# A helical minibinder against a cupin domain

A tryptophan sits on a strand at this site, alongside a phenylalanine, an arginine and several loops. The target is a cupin domain-containing protein from a Chloroflexota bacterium, and the binder is an 85-residue miniprotein. Every structure and every effect on binding here comes from a computer prediction, and none has been measured.

Target sequence: MDVANRTTVGPLDLSKKNAEERKNGTFPAGDRKLWLLASGQRVQMVELQLQKGFFRPTHSHPEHESIGYVVSGRLQMMIDGKEYTLGPGDAWHHRIGVDHWTRALEDSVAVEIHSPPRPDLLPD

Starting binder sequence: GKELTVKLSDKLAKIAKELAEFFGLENAEDVDRDDVKTVLQVLINNSEDEEEEEEVTEIYEEFKKAEKVIFFKLDKNNILKVYLQ

Computed backbone of the complex, before any changes:
């Protein structure tokens, strides 16, 4: 579909993602919801909603890079050993294989683009 | 105060060490209560089995009753020590 709205798409079922993260020791504290807004041949967009107190421990992604943009709220991030505080209008870049963690200092909304698309977020 | 200890699995000890370094918890001075809360929740959520989850949860329940965390330290034998006041 060429256009989407998160209310029509509905949030992703994170059961398999959560199980994999627990296995790898990267399961977060706090709550999150993700929506797959678009997935093409080369790029994929999700919306992230992170509750205040969300913390995803250090991890990296060897198969994709991502960029993100904060719509509302406030995030704290470590990227490649450096810490940043991000608010509305700020963007981030997670290069392939770079260690990062994320903390939501407030209830936060962001969009994140993956390239190439993550197959684990596609419907079965 | 009250000192609590738990021997962590290798998996959880690695996580605890990494987070304690990032949040500066290894100093025995005055640790940030919100940072300790985050670490304990991550450890609970990433526990190797139900027994480890239960043990870390017991520390978390005592943490919730306490006003201050005096120190939060992981030693070389994977023993997490938390001193609550």

The target's F55, W101 and R103 lie on strands, while G25 to A29, P57 and T58 lie in loops. The binder meets them with helices 1 and 2. Each step makes one edit to the parent, meaning the best design so far. Edited positions always belong to the binder.

## Helix 1 at the loops, helix 2 at the strands

Step 1 is I15H, in helix 1, where isoleucine rests against the target's G25. The ranking holds steady, and the parent stays. Histidine hydrogen-bonds to the G25 backbone and touches P57. Elsewhere, binder Q41 settles against the target's A29, while binder K11 loses its hydrogen bond to the backbone of target R22. Gains and losses may simply cancel.

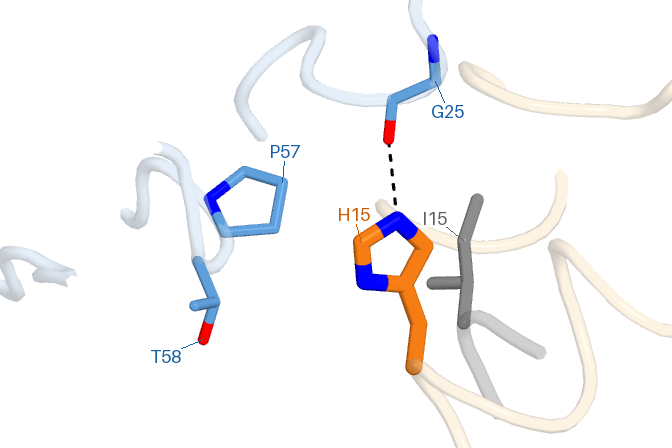
I15H near the target's G25, P57 and T58, with the old side chain gray, the new one orange and target residues blue. Only one of the repeated predictions is pictured each time, with dashes for its possible hydrogen bonds; the text follows the consensus of the predictions, so the two can differ.

In step 2, T38F replaces a helix 2 threonine that lies against the target's F55 and hydrogen-bonds to R103. Predicted binding is much weaker, and the edit is dropped. No reliable bound arrangement emerges. A phenyl ring cannot supply the hydroxyl's hydrogen bond and is probably too large for this space.

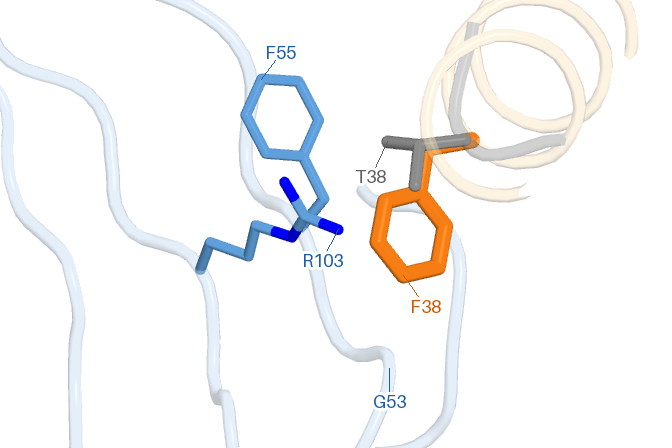
T38F with the target's G53, F55 and R103.

## Helix 2 opposite A29

Step 3 tries Q41M, at a glutamine that only grazes the target's A29. The design ranks level with the parent and is not kept. Methionine does pack against the alanine, but this small nonpolar contact seems to add little.

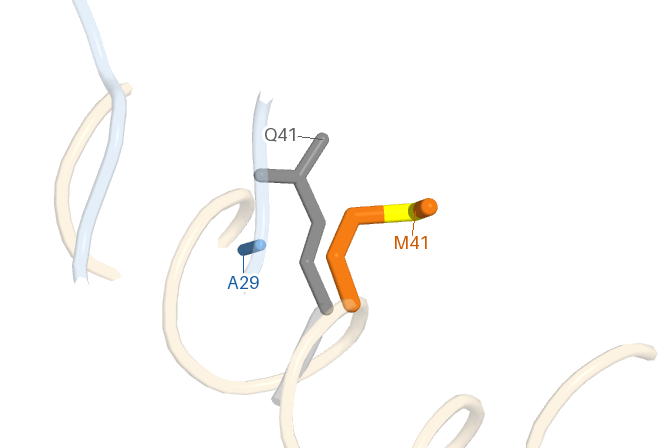
Q41M beside the target's A29.

Step 4 changes the same lightly touching glutamine with Q41H. This variant ranks far lower and is set aside. Its placement on the target is uncertain, so the cause can only be inferred: a rigid ring may fail to fit where glutamine and methionine can bend.

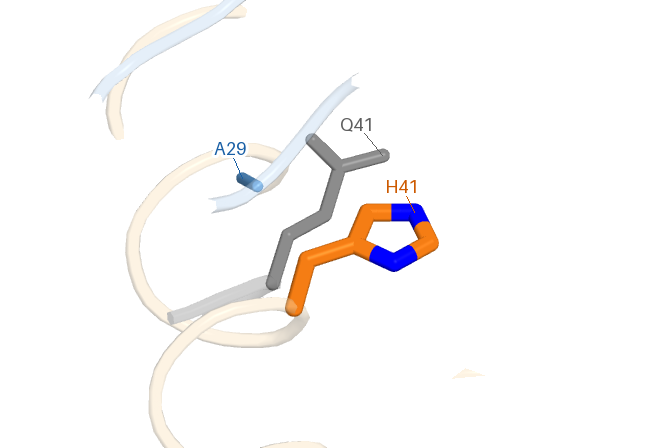
Q41H beside the target's A29.

## Polar side chains at the rim

Step 5, K11Q, removes the helix 1 lysine that hydrogen-bonds to the backbone of the target's R22. Predicted binding is essentially unchanged, so lysine stays. Glutamine lies against G25 instead, which suggests that neither the positive charge nor the original hydrogen bond is essential.

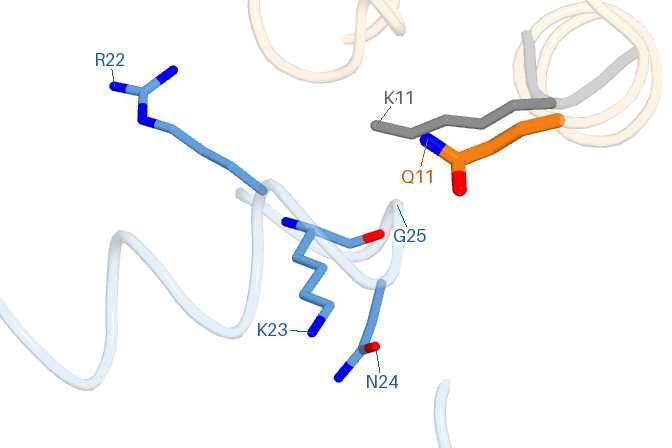
K11Q with the target's R22, K23, N24 and G25.

D34E, in step 6, lengthens a helix 2 aspartate whose backbone hydrogen-bonds to the target's R103. The ranking hardly moves, and the parent is retained. Glutamate only brushes R103, while binder Q41 comes to rest on A29. The longer reach yields no salt bridge, which may be why it brings no benefit.

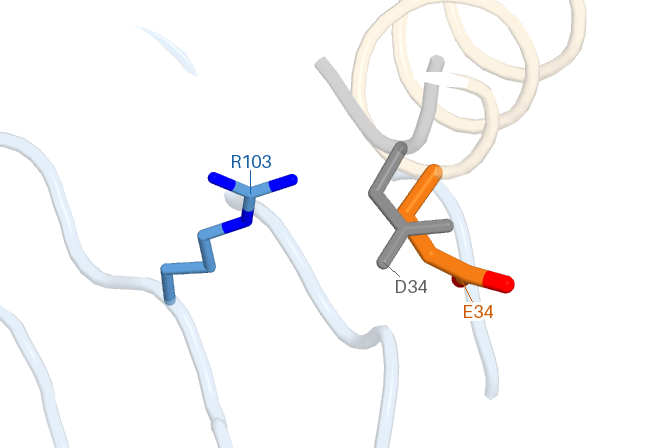
D34E beside the target's R103.

## The nonpolar patch around F55

Step 7 makes F22V in helix 1, where phenylalanine packs against the target's M78 and W101. The design ranks better and becomes the parent. Valine gives up M78, keeps W101 and adds F55. A compact nonpolar side chain may let the helix sit more comfortably against these aromatic rings.

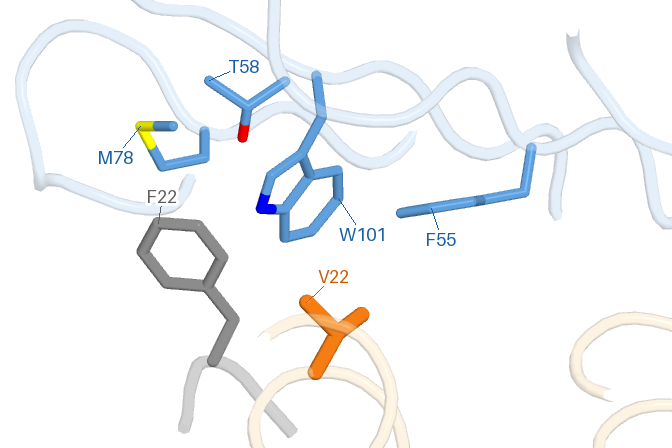
F22V among the target's F55, T58, M78 and W101.

Step 8 is V42L, at a helix 2 valine that now contacts the target's A29 and P57. Predicted binding is weaker, so valine remains. Leucine keeps those partners and also reaches P28 and F55. Touching more residues need not mean fitting better, and the added bulk may crowd the loops.

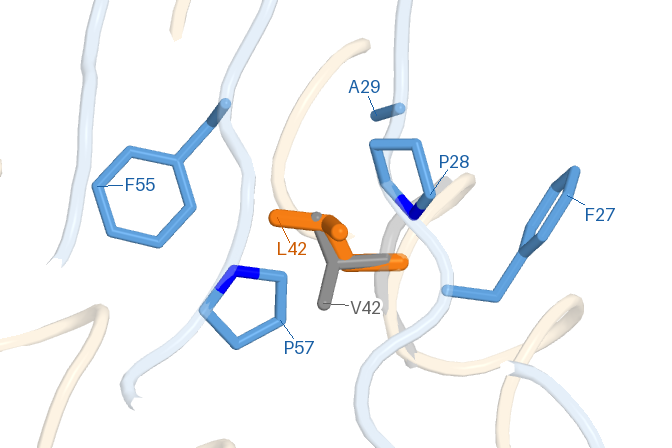
V42L with the target's F27, P28, A29, F55 and P57.

In step 9, F23Y adds a hydroxyl to the helix 1 ring that lies against the target's F55 and R103. This ranks higher, and Y23 joins V22 in the parent. Tyrosine packs against the same residues. A polar tip may suit the neighborhood of an arginine, but no new hydrogen bond from it appears to confirm that.

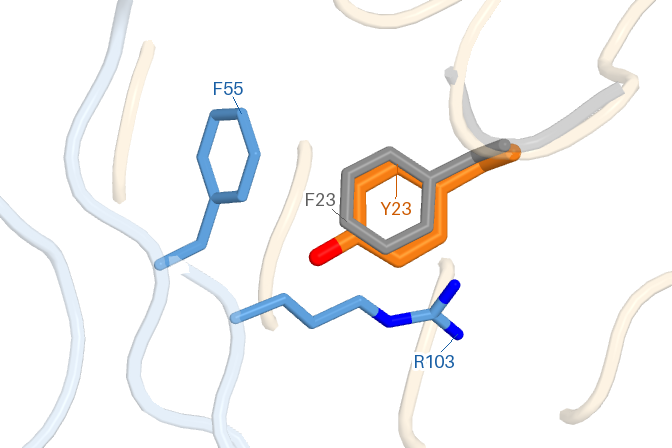
F23Y against the target's F55 and R103.

Step 10, Y23L, takes that aromatic ring away from F55 and R103. The design ranks far worse, and tyrosine is kept. Leucine loses F55 and scarcely reaches R103. Binder T38 picks up contact with F55, but binder E18 loses the hydrogen bond it makes in the parent to the backbone of target T58. Leucine probably lacks the reach and flat face needed here.

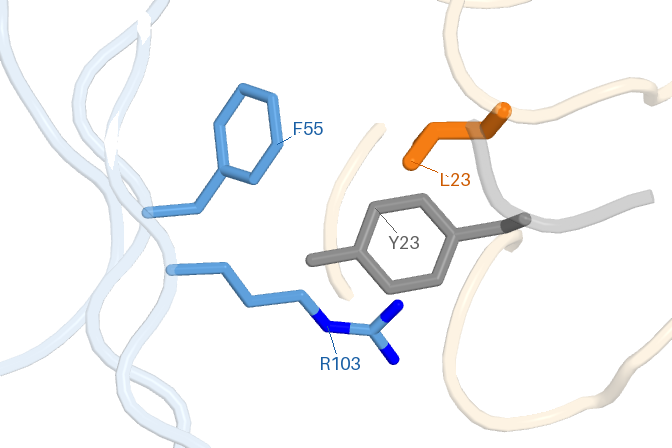
Y23L with the target's F55 and R103.

## Both helices along the loops and F55

Step 11 returns to the glutamine that skims the target's A29, with Q41K. Predicted binding is stronger, and K41 is carried forward. Lysine also makes only glancing contact with A29. Elsewhere, binder I15 gains contact with P57, while binder N46 lets go of G25 and the T26 backbone. The contacts do not clearly explain the gain, though a change in charge or seating could contribute.

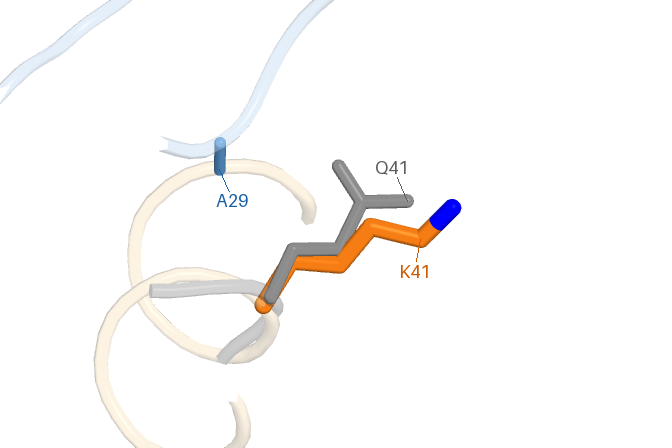
Q41K beside the target's A29.

Step 12 applies L19G to a helix 1 leucine that packs on the target's F55. The ranking falls sharply, and the edit is discarded. The prediction finds no dependable way to dock this variant. Glycine removes the nonpolar cover over F55 and tends to loosen helices, and either effect could be responsible.

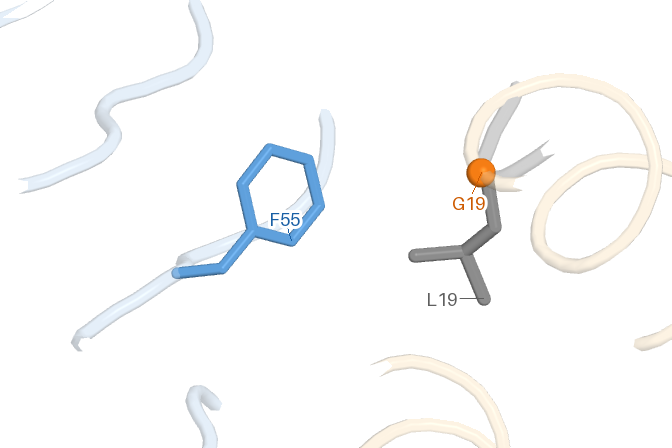
L19G near the target's F55, with the variant overlaid on the parent's pose.

In step 13, N46V replaces a helix 2 asparagine that rests against the target's F27 and hydrogen-bonds to its backbone. The variant ranks much lower, so asparagine stays. The modelled complex is too uncertain to interpret. Valine has no side-chain amide, which likely leaves the loop's backbone without a partner.

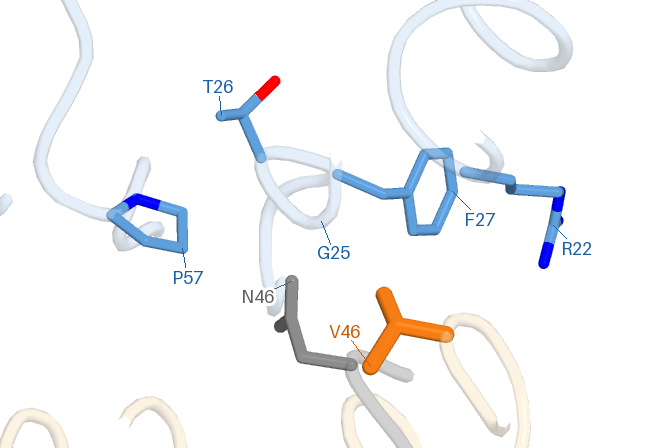
N46V with the target's R22, G25, T26, F27 and P57.

Step 14 is E18H, in helix 1. The parent's glutamate hydrogen-bonds to both the backbone and side chain of the target's T58, and packs against T58 and W101. Predicted binding becomes far weaker, and the parent stands. No trustworthy pose results. Histidine is shorter, stiffer and usually neutral, so it probably cannot reproduce the carboxylate's hold on the threonine.

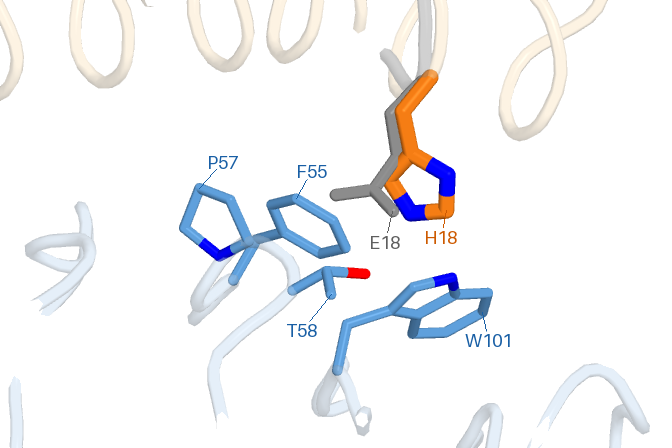
E18H near the target's F55, P57, T58 and W101, with the variant superimposed on the parent's pose.

## Side chains facing R103, A29 and G25

Step 15, Y23F, removes the hydroxyl from the ring on the target's F55 and R103, now with K41 present. The design ranks far worse, and Y23 stays. Phenylalanine keeps both partners, but other binder residues shift. K11 regains R22, I15 moves from P57 to G25, E18 leaves W101, and T38 trades a hydrogen bond to the G53 backbone for contact with F55. The hydroxyl may help set how the whole binder sits.

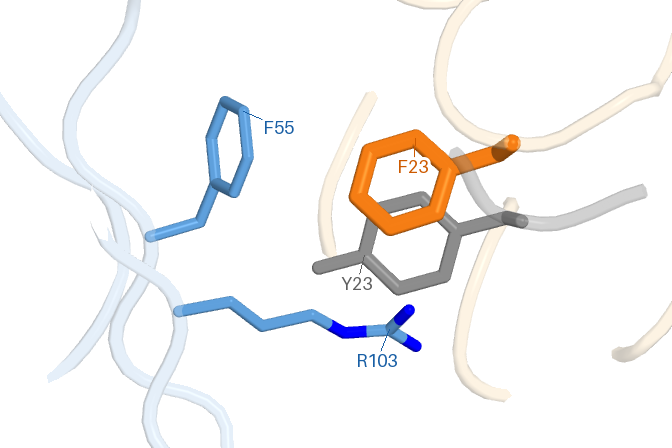
Y23F against the target's F55 and R103.

V42I, in step 16, adds a methyl group to the valine lying against the target's A29 and P57. Predicted binding weakens greatly, and valine is retained. Isoleucine keeps A29 but swaps P57 for F55. Binder I15 also loses P57, T38 loses its bond to G53, and N46 regains G25 and T26. As with leucine, the likely problem is too much bulk for a snug site.

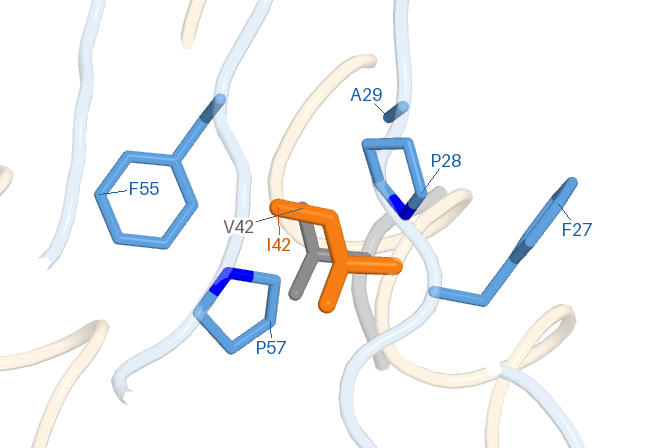
V42I with the target's F27, P28, A29, F55 and P57.

Step 17 makes K41F, at the lysine that lightly touches the target's A29. It ranks far below the parent and is not adopted. The binder's position is again poorly defined. Both rings tried here fare badly, while the flexible chains are tolerated, suggesting that shape matters even where contact is slight.

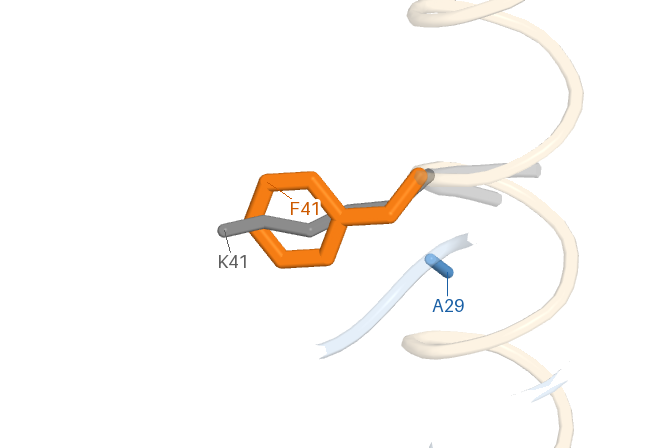
K41F beside the target's A29.

Step 18 is K11H, at a lysine that by now only skirts the target's G25. The two designs rank about equally, so the parent stays. Histidine packs against G25 and hydrogen-bonds to its backbone, and binder N46 recovers G25 and T26. These contacts at the rim may do little more than replace interactions with water.

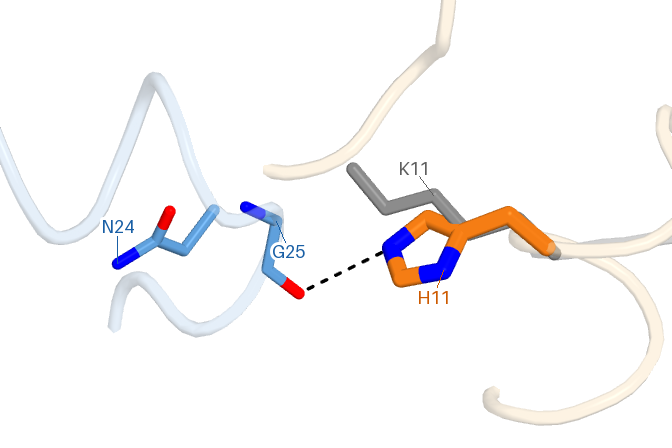
K11H near the target's N24 and G25.

## What this target wants

The best design carries F22V, F23Y and Q41K. It ranks far better than the start, and its interface is predicted with confidence.

Final binder sequence: GKELTVKLSDKLAKIAKELAEVYGLENAEDVDRDDVKTVLKVLINNSEDEEEEEEVTEIYEEFKKAEKVIFFKLDKNNILKVYLQ

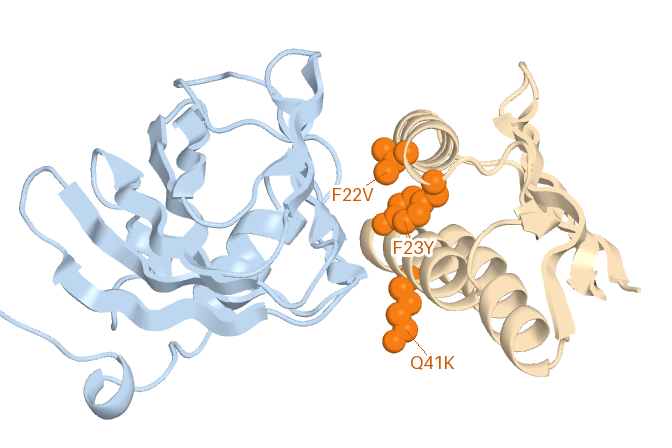
The final complex, with the target pale blue, the binder pale orange and side chains that differ from the start as orange spheres.

The predictions favor a fitted nonpolar center on helix 1: leucine at 19 on the target's F55, a compact valine at 22 against F55 and W101, and tyrosine at 23 across F55 and R103. On helix 2, they favor valine at 42 against A29 and P57, and a flexible chain at 41, with lysine the best of those tried.

Around this center, they favor polar side chains matched to the target: binder E18 on T58, T38 on the G53 backbone, and N46 on the F27 backbone. Binder D35 forms a salt bridge with R103 and N45 hydrogen-bonds to the P28 backbone, though neither was edited. Positions 11, 15 and 34 tolerate the substitutions tried without improving.

The predictions argue against rings at 38 or 41, extra bulk at 42, glycine at 19, leucine or phenylalanine at 23, and giving up the hydrogen-bonding groups of E18 or N46.